Designing a nanobody against a putative quinol monooxygenase

How does a binder grip a surface where oily side chains lie among acidic ones? It has to cover the hydrophobic groups while leaving each carboxylate either water or a polar partner. That is the problem posed by this site, a stretch of helix and strand on a putative quinol monooxygenase from Gammaproteobacteria. All structures and binding effects here are computed predictions, not experimental findings.

Target sequence: MSEINVIATLHVVEYAKSEVKAQMKKLVTLSRAEAGCLRYDFYQIDTVGLPGIKNTGGDFTVIESWKNSNALKSHSESDHFTAFISHFSDAEMEITLQIIEKV

Starting nanobody: EVQLVESGGGVVQPGGSLRLSCAASGSISSLYNGAWYRQAPGKQRELVALIGPSGRIHSADSVKGRFTISRVNAKDTVYLQMNSLRPEDTALYYCYMFQFGYFRLETYWGQGTLVTVSS

A model of the two together, with the target as the first chain:
Amino acid sequence: MSEINVIATLHVVEYAKSEVKAQMKKLVTLSRAEAGCLRYDFYQIDTVGLPGIKNTGGDFTVIESWKNSNALKSHSESDHFTAFISHFSDAEMEITLQIIEKV
Amino acid sequence: EVQLVESGGGVVQPGGSLRLSCAASGSISSLYNGAWYRQAPGKQRELVALIGPSGRIHSADSVKGRFTISRVNAKDTVYLQMNSLRPEDTALYYCYMFQFGYFRLETYWGQGTLVTVSS
């Protein structure tokens, strides 16, 4: 029905950060090729930030936009998404998700 | 707490069949994704097959046409039917499930069930 926007925040132990970057580049490429993917952008959260703006709440962020809920569902059921999350243990990486809408 | 219990592994001759099952205990929703992984000695763990809550299936190329993943939601159970087994299918097979919880992705691994294909 309507566009779905997602913020995924990754908490990653220091020794796994390099591997998360490498695996996420593959996930980004494959996710952007999915029908219904409007946006799939990977960011590292800058720990320094800007004067007066202190970063909190994670190490990396993925900002996603999907044509509709079925597109997001297909992404969550994809082999490339499953391969990414299963590559890391819960001790190495935790993912939090927010579904957001434009007001 | 969700726990995954695998069963159905064993020793079988080439060309034989086995059916693995993975039952989730505890509070899991019907919206979980299920998967089977395998790891042969000295090799990296690899995805064998996955099945989503919609019933959508993906399988590794090496097992397409021979292995079939399925699910029975009333039992919170995922199955792997393995036909035409080959020696290279010998591995420890792990059940993997994940679901989207309140604020985070929740993932679960089974302890593994051994499949040995030997002549």

Residues are numbered sequentially along each chain, not by an antibody scheme. At the start, the nanobody's CDR2 lies against the target's helical Glu77 and Asp79, while CDR3 reaches across target Phe81 and Ile85 to the strand from Glu94 to Leu97. Framework residues meet target Ser86. Each design is made from, and compared with, the best so far, called the baseline.

1. What happens when S54Y and R56Y put two tyrosines into CDR2? The design ranks higher and becomes the baseline. Binder Ser54 hydrogen bonds to target Glu77, while Arg56 forms a salt bridge with it and hydrogen bonds to target Ser74. In their place, Tyr54 keeps the backbone hydrogen bond to Glu77 and rests against target Lys73 and Glu77. Tyr56 lies against Glu77 and target Asp79, hydrogen bonding to the latter, and binder Gly55 gains a backbone bond to Glu77. Covering the carbon portions of these charged side chains with rings may repay the lost salt bridge.

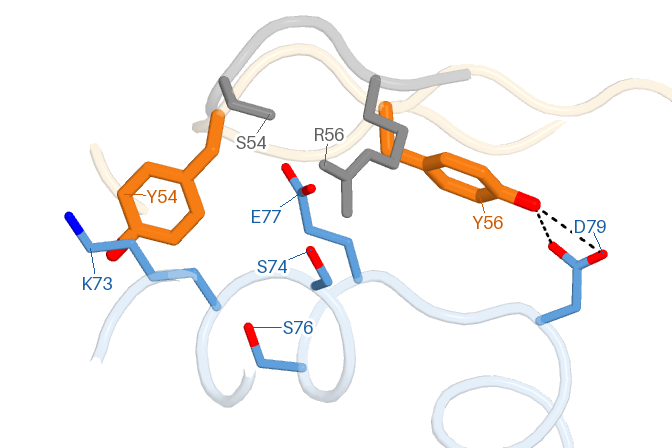
S54Y and R56Y, with old side chains in gray, new ones in orange, and target residues including Lys73, Glu77 and Asp79 in blue. Here and below, any dashes link polar atoms that lie close in one sampled model; the text follows the consensus of the predictions, so the two can differ.

2. How does CDR3 respond to R104G with T107Y? Binding is predicted to be far weaker. In the baseline, binder Arg104 forms a salt bridge with target Glu94, and Thr107 hydrogen bonds to Asp90 in a target loop. Glycine cannot pair with a charge, and tyrosine holds its hydroxyl much farther out than threonine. Either could matter, but the variant has no reliable pose to inspect.

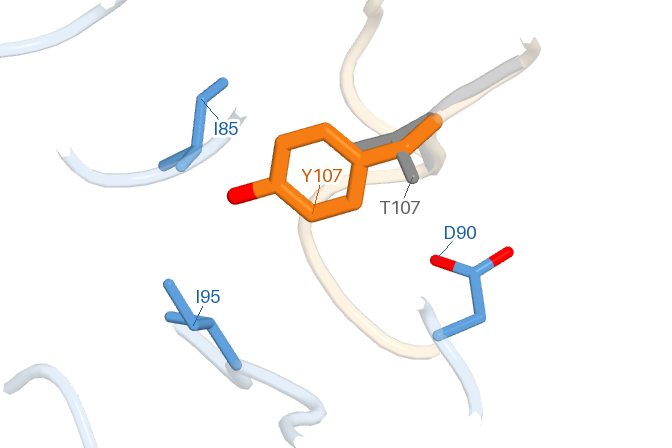
T107Y laid onto the baseline pose, near target Ile85, Asp90 and Ile95.

3. What about the neighbouring CDR3 mutations R104H and L105Y? This pair ranks far lower, and its placement on the target is uncertain. Binder Leu105 normally sits against target Ile85 and Ile95, with a hydrogen bond joining its backbone to that of Ile95. Tyrosine may be too bulky there, while histidine, shorter than arginine and mostly neutral, is probably a poorer partner for target Glu94.

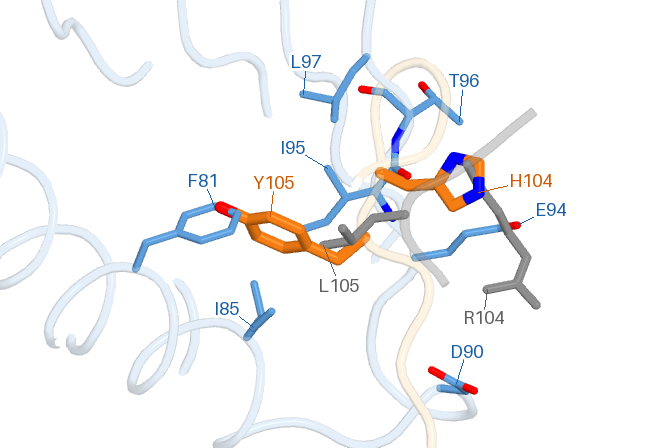
L105Y and R104H overlaid on the baseline pose, with target Ile85, Glu94 and Ile95 among the residues drawn.

4. Does it matter if CDR3 takes F103L and L105I? The design is predicted to bind far more tightly, and both mutations join the baseline. Binder Ile105 keeps the backbone bond and packing with target Ile95, but leans on target Leu97 where leucine meets Ile85. Leu103 only grazes target Thr96 and Leu97, much as phenylalanine grazes Thr96. Elsewhere, binder Asn33 gains contact with target Glu77, Tyr56 takes over from Gly55 in backbone bonding to it, and binder Tyr96 leaves Ile85. Isoleucine's branched side chain favors an extended backbone, which may suit pairing with a strand, though this design cannot separate the two mutations.

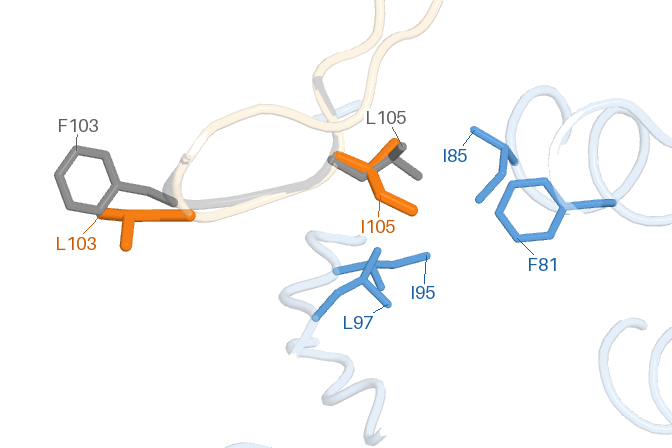
L105I and F103L beside target Phe81, Ile85, Ile95 and Leu97.

5. Where do P53M in CDR2 and R104Y in CDR3 lead? They lead to a far lower rank. Binder Pro53 rests on target Glu77, and Arg104 lies along target Glu94 and Thr96. Neither replacement holds a lasting contact, and the nanobody shifts position. Losing the salt bridge to Glu94 is a plausible cause, as is losing proline's restraint on the loop.

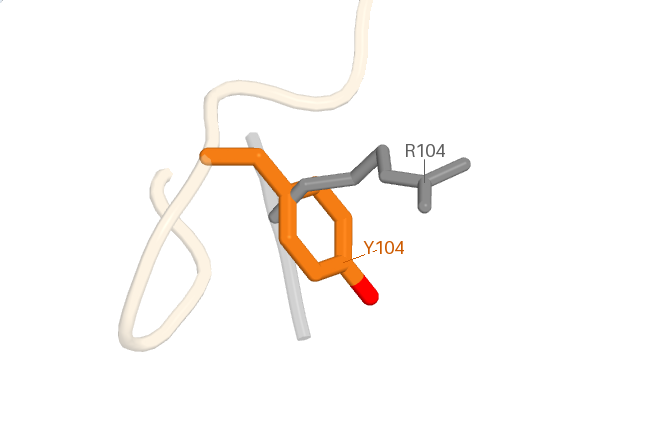
R104Y with the old binder laid onto the new pose, where no target residue is near enough to draw.

6. What is the effect of Y56F together with T107G? Predicted binding is much weaker, with no dependable pose. Each mutation removes a hydroxyl from a binder residue that hydrogen bonds to an acid: Tyr56 to target Asp79, and Thr107 to target Asp90. These bonds may be important, although glycine could also loosen CDR3.

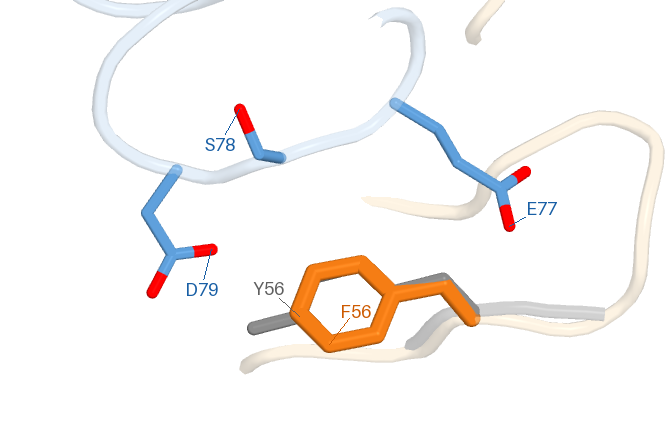
Y56F superimposed on the baseline pose, by target Glu77, Ser78 and Asp79.

7. How do Y54W in CDR2 and F98I in CDR3 fare? They rank far below the baseline. Binder Trp54 retains tyrosine's contacts with target Lys73 and Glu77. Ile98 still meets target Thr82, but exchanges phenylalanine's contact with target Phe81 for Ile85. Binder Tyr56 loses its backbone bond to Glu77 and its packing against target Asp79, and binder Phe100 leaves target Leu97. Lost aromatic packing may be costly, but new contacts also appear, including a backbone bond from binder Leu103 to Leu97, so the contacts do not fully explain the drop.

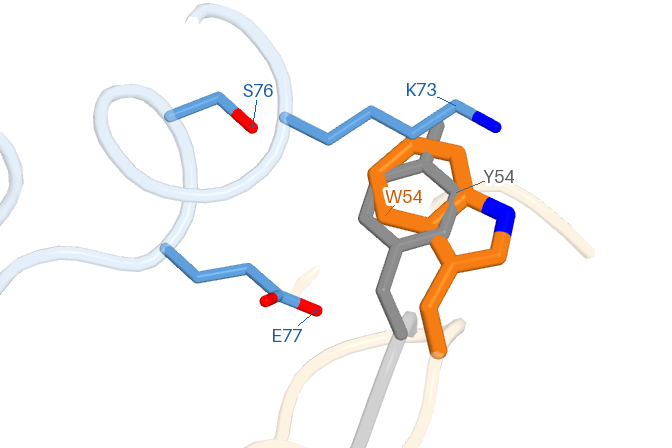
Y54W next to target Lys73, Ser76 and Glu77.

8. What if CDR3 carries Y96R and T107I? The nanobody is expected to bind far more weakly and cannot be placed with confidence. Binder Tyr96 ordinarily lies against target Ser86, and arginine brings a flexible, charged chain to that spot. Isoleucine branches like Thr107 but has no hydroxyl for target Asp90, so it may leave that acid facing hydrocarbon.

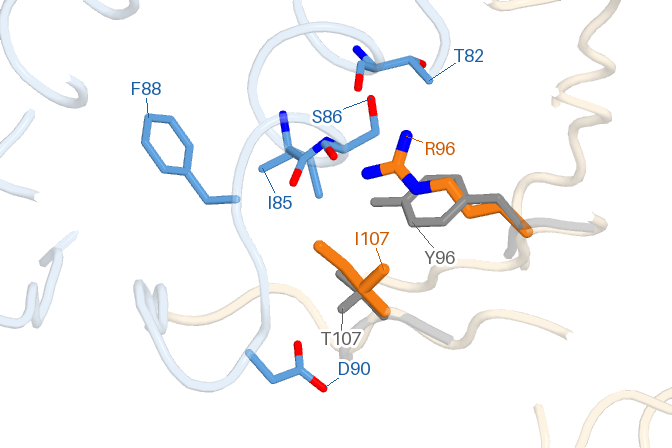
Y96R and T107I set onto the baseline pose, near target Ile85, Ser86 and Asp90.

9. Do P53L and Y96F alter the picture? The rank stays about the same, and the baseline is kept. Binder Leu53 makes a backbone hydrogen bond to target Glu77 in place of proline's packing. Phe96 keeps tyrosine's contact with target Ser86 and adds Ile85. Further contacts, such as binder Trp109 against Ser86, bring no clear benefit. Apparently neither the proline ring nor this tyrosine hydroxyl is essential.

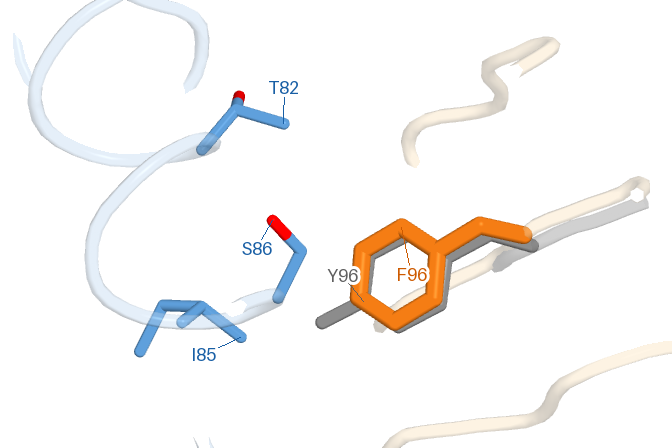
Y96F with target Thr82, Ile85 and Ser86.

10. What comes of L31G in CDR1 plus the reversal L103F? Predicted binding is essentially unchanged, and neither mutation is carried forward. Binder position 31 has no persistent target contact with either residue, and position 103 merely brushes target Thr96 and Leu97 in both forms. Binder Tyr96 gains a hydrogen bond to the backbone of target Ser86. Since phenylalanine returns at no evident cost, L105I probably supplies most of the gain in design 4.

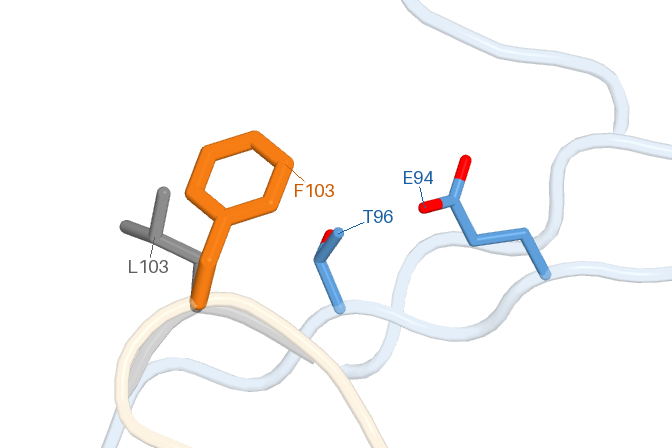
L103F alongside target Glu94 and Thr96.

11. How does the nanobody take L50F in CDR2 with F100N in CDR3? It ranks much lower, and no trustworthy pose emerges. In the baseline, binder Leu50 touches target Thr82, while Phe100 spans target Ser76, Phe81 and Leu97, linking helix and strand. Small, polar asparagine is unlikely to cover that largely hydrophobic patch, and a ring at position 50 may crowd the helix.

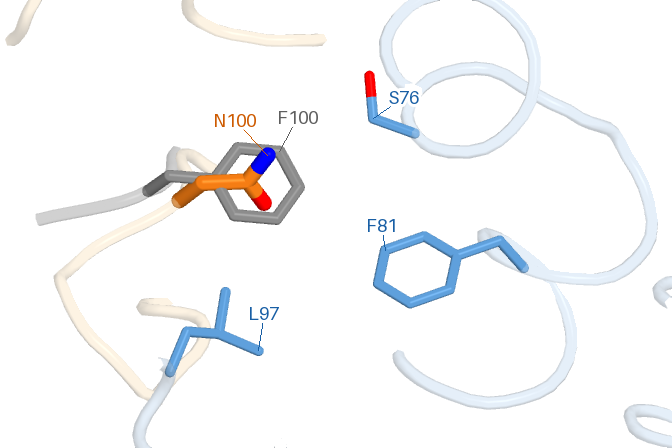
F100N laid over the baseline pose, facing target Ser76, Phe81 and Leu97.

12. And if Y96F is paired with Y54R? The result is predicted to bind far more weakly. Binder Arg54 still touches target Lys73 and forms a salt bridge with target Glu77, but gives up tyrosine's packing and backbone bond there. Binder Asn33 also leaves Glu77, and Tyr56 loses its hydrogen bonds to Glu77 and target Asp79. Binder Phe96 extends its contacts from target Ser86 to Thr82 and Ile85. Because design 9 tolerates Y96F, Y54R is the likelier cause: a new charge pair seems not to replace the CDR2 network.

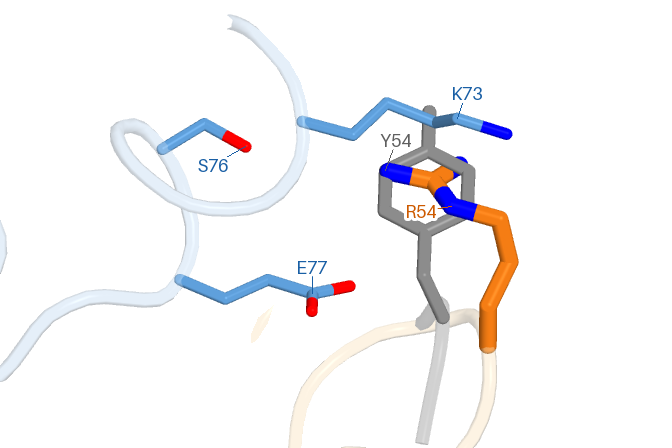
Y54R near target Lys73, Ser76 and Glu77.

13. What do F100W and T107S do in CDR3? They send the design far down the ranking and leave its pose unresolved. Tryptophan may not fit where binder Phe100 meets target Ser76, Phe81 and Leu97. Serine keeps a hydroxyl for target Asp90, but without threonine's methyl group it may be less well positioned. Which change matters more is unknown.

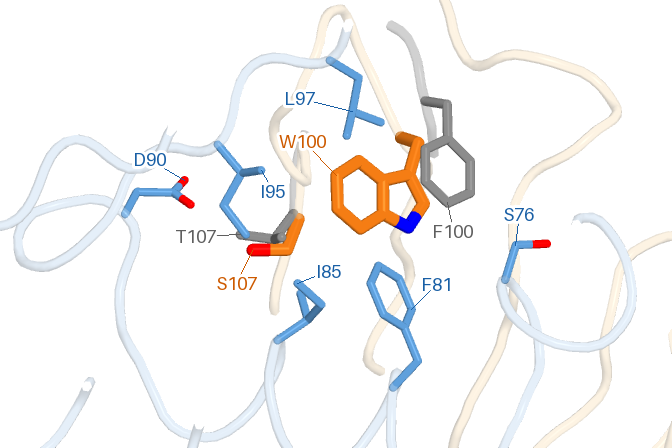
F100W and T107S overlaid on the baseline pose, with target residues including Phe81, Asp90 and Leu97.

14. How does L103F behave in the company of I105S? Modelled binding is far weaker, without a convincing pose. Binder position 103 hardly reaches the target and accepts phenylalanine in design 10, which points to I105S. Serine could in principle keep the backbone bond to target Ile95, so the likely loss is isoleucine's hydrophobic fit against Ile95 and Leu97, or its preference for a strand shape.

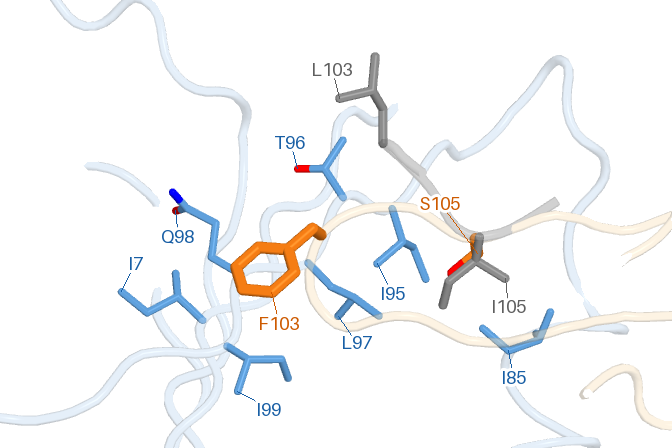
I105S and L103F placed on the baseline pose, along target Ile95, Thr96 and Leu97.

15. What follows from Y96Q and R104E? The design ranks far lower, and its position on the target is unsettled. Glutamine removes the binder ring that rests on target Ser86. Glutamate replaces the positive partner of target Glu94 with a like charge, so repulsion is a reasonable inference, though it is not tested alone.

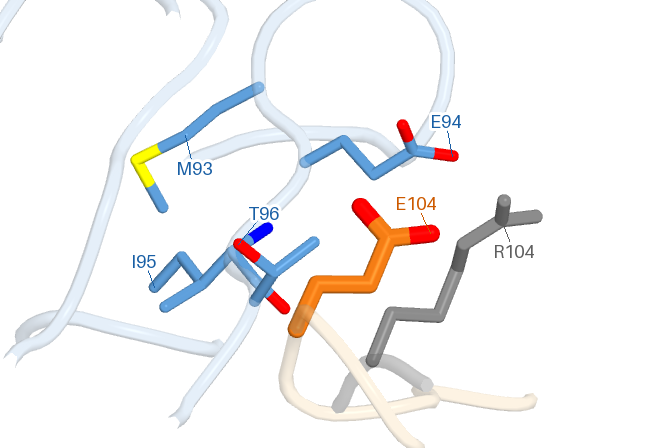
R104E superimposed on the baseline pose, beside target Met93, Glu94, Ile95 and Thr96.

16. What happens with N33F in CDR1 and P53F in CDR2? The nanobody is predicted to bind much more weakly and has no well-defined pose. Binder Asn33 and Pro53 are both compact and both touch target Glu77. Two phenyl rings may overcrowd that spot, even though leucine is tolerated at position 53 in design 9.

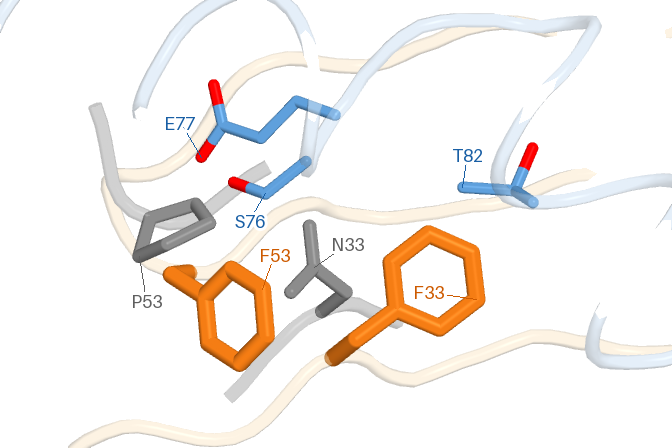
P53F and N33F with target Ser76, Glu77 and Thr82.

The best overall is design 4, carrying S54Y, R56Y, F103L and L105I. It ranks far higher than the starting nanobody, and its interface is predicted with confidence.

Final sequence: EVQLVESGGGVVQPGGSLRLSCAASGSISSLYNGAWYRQAPGKQRELVALIGPYGYIHSADSVKGRFTISRVNAKDTVYLQMNSLRPEDTALYYCYMFQFGYLRIETYWGQGTLVTVSS

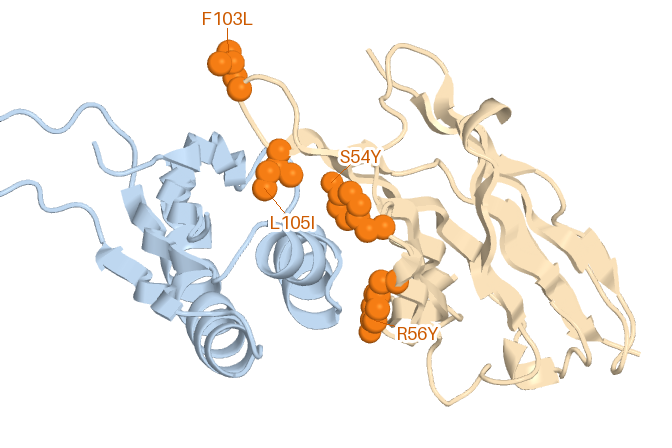
The whole final complex, with the target in pale blue, the binder in pale orange, and side chains that differ from the start as orange spheres.

What does this target want from a binder? Around target Lys73, Glu77 and Asp79, the predictions favor tyrosines at binder positions 54 and 56, combining ring packing with hydrogen bonds. Over target Phe81, they favor keeping phenylalanines at 98 and 100. Along the strand, they favor isoleucine at 105, paired by its backbone with target Ile95 and touching Leu97. The preferred design also retains binder Arg104 for target Glu94, Thr107 for target Asp90, and framework Tyr37 for target Ser86.

Binder positions 31 and 103 appear more forgiving, as do leucine at 53 and phenylalanine at 96. The predictions disfavor arginine at 54, small polar residues at 100 or 105, and added rings at 33 and 53 together. Every design that replaces Arg104 or Thr107 ranks far lower. Since the mutations come in pairs, these warnings are firmer for the combinations than for any single residue.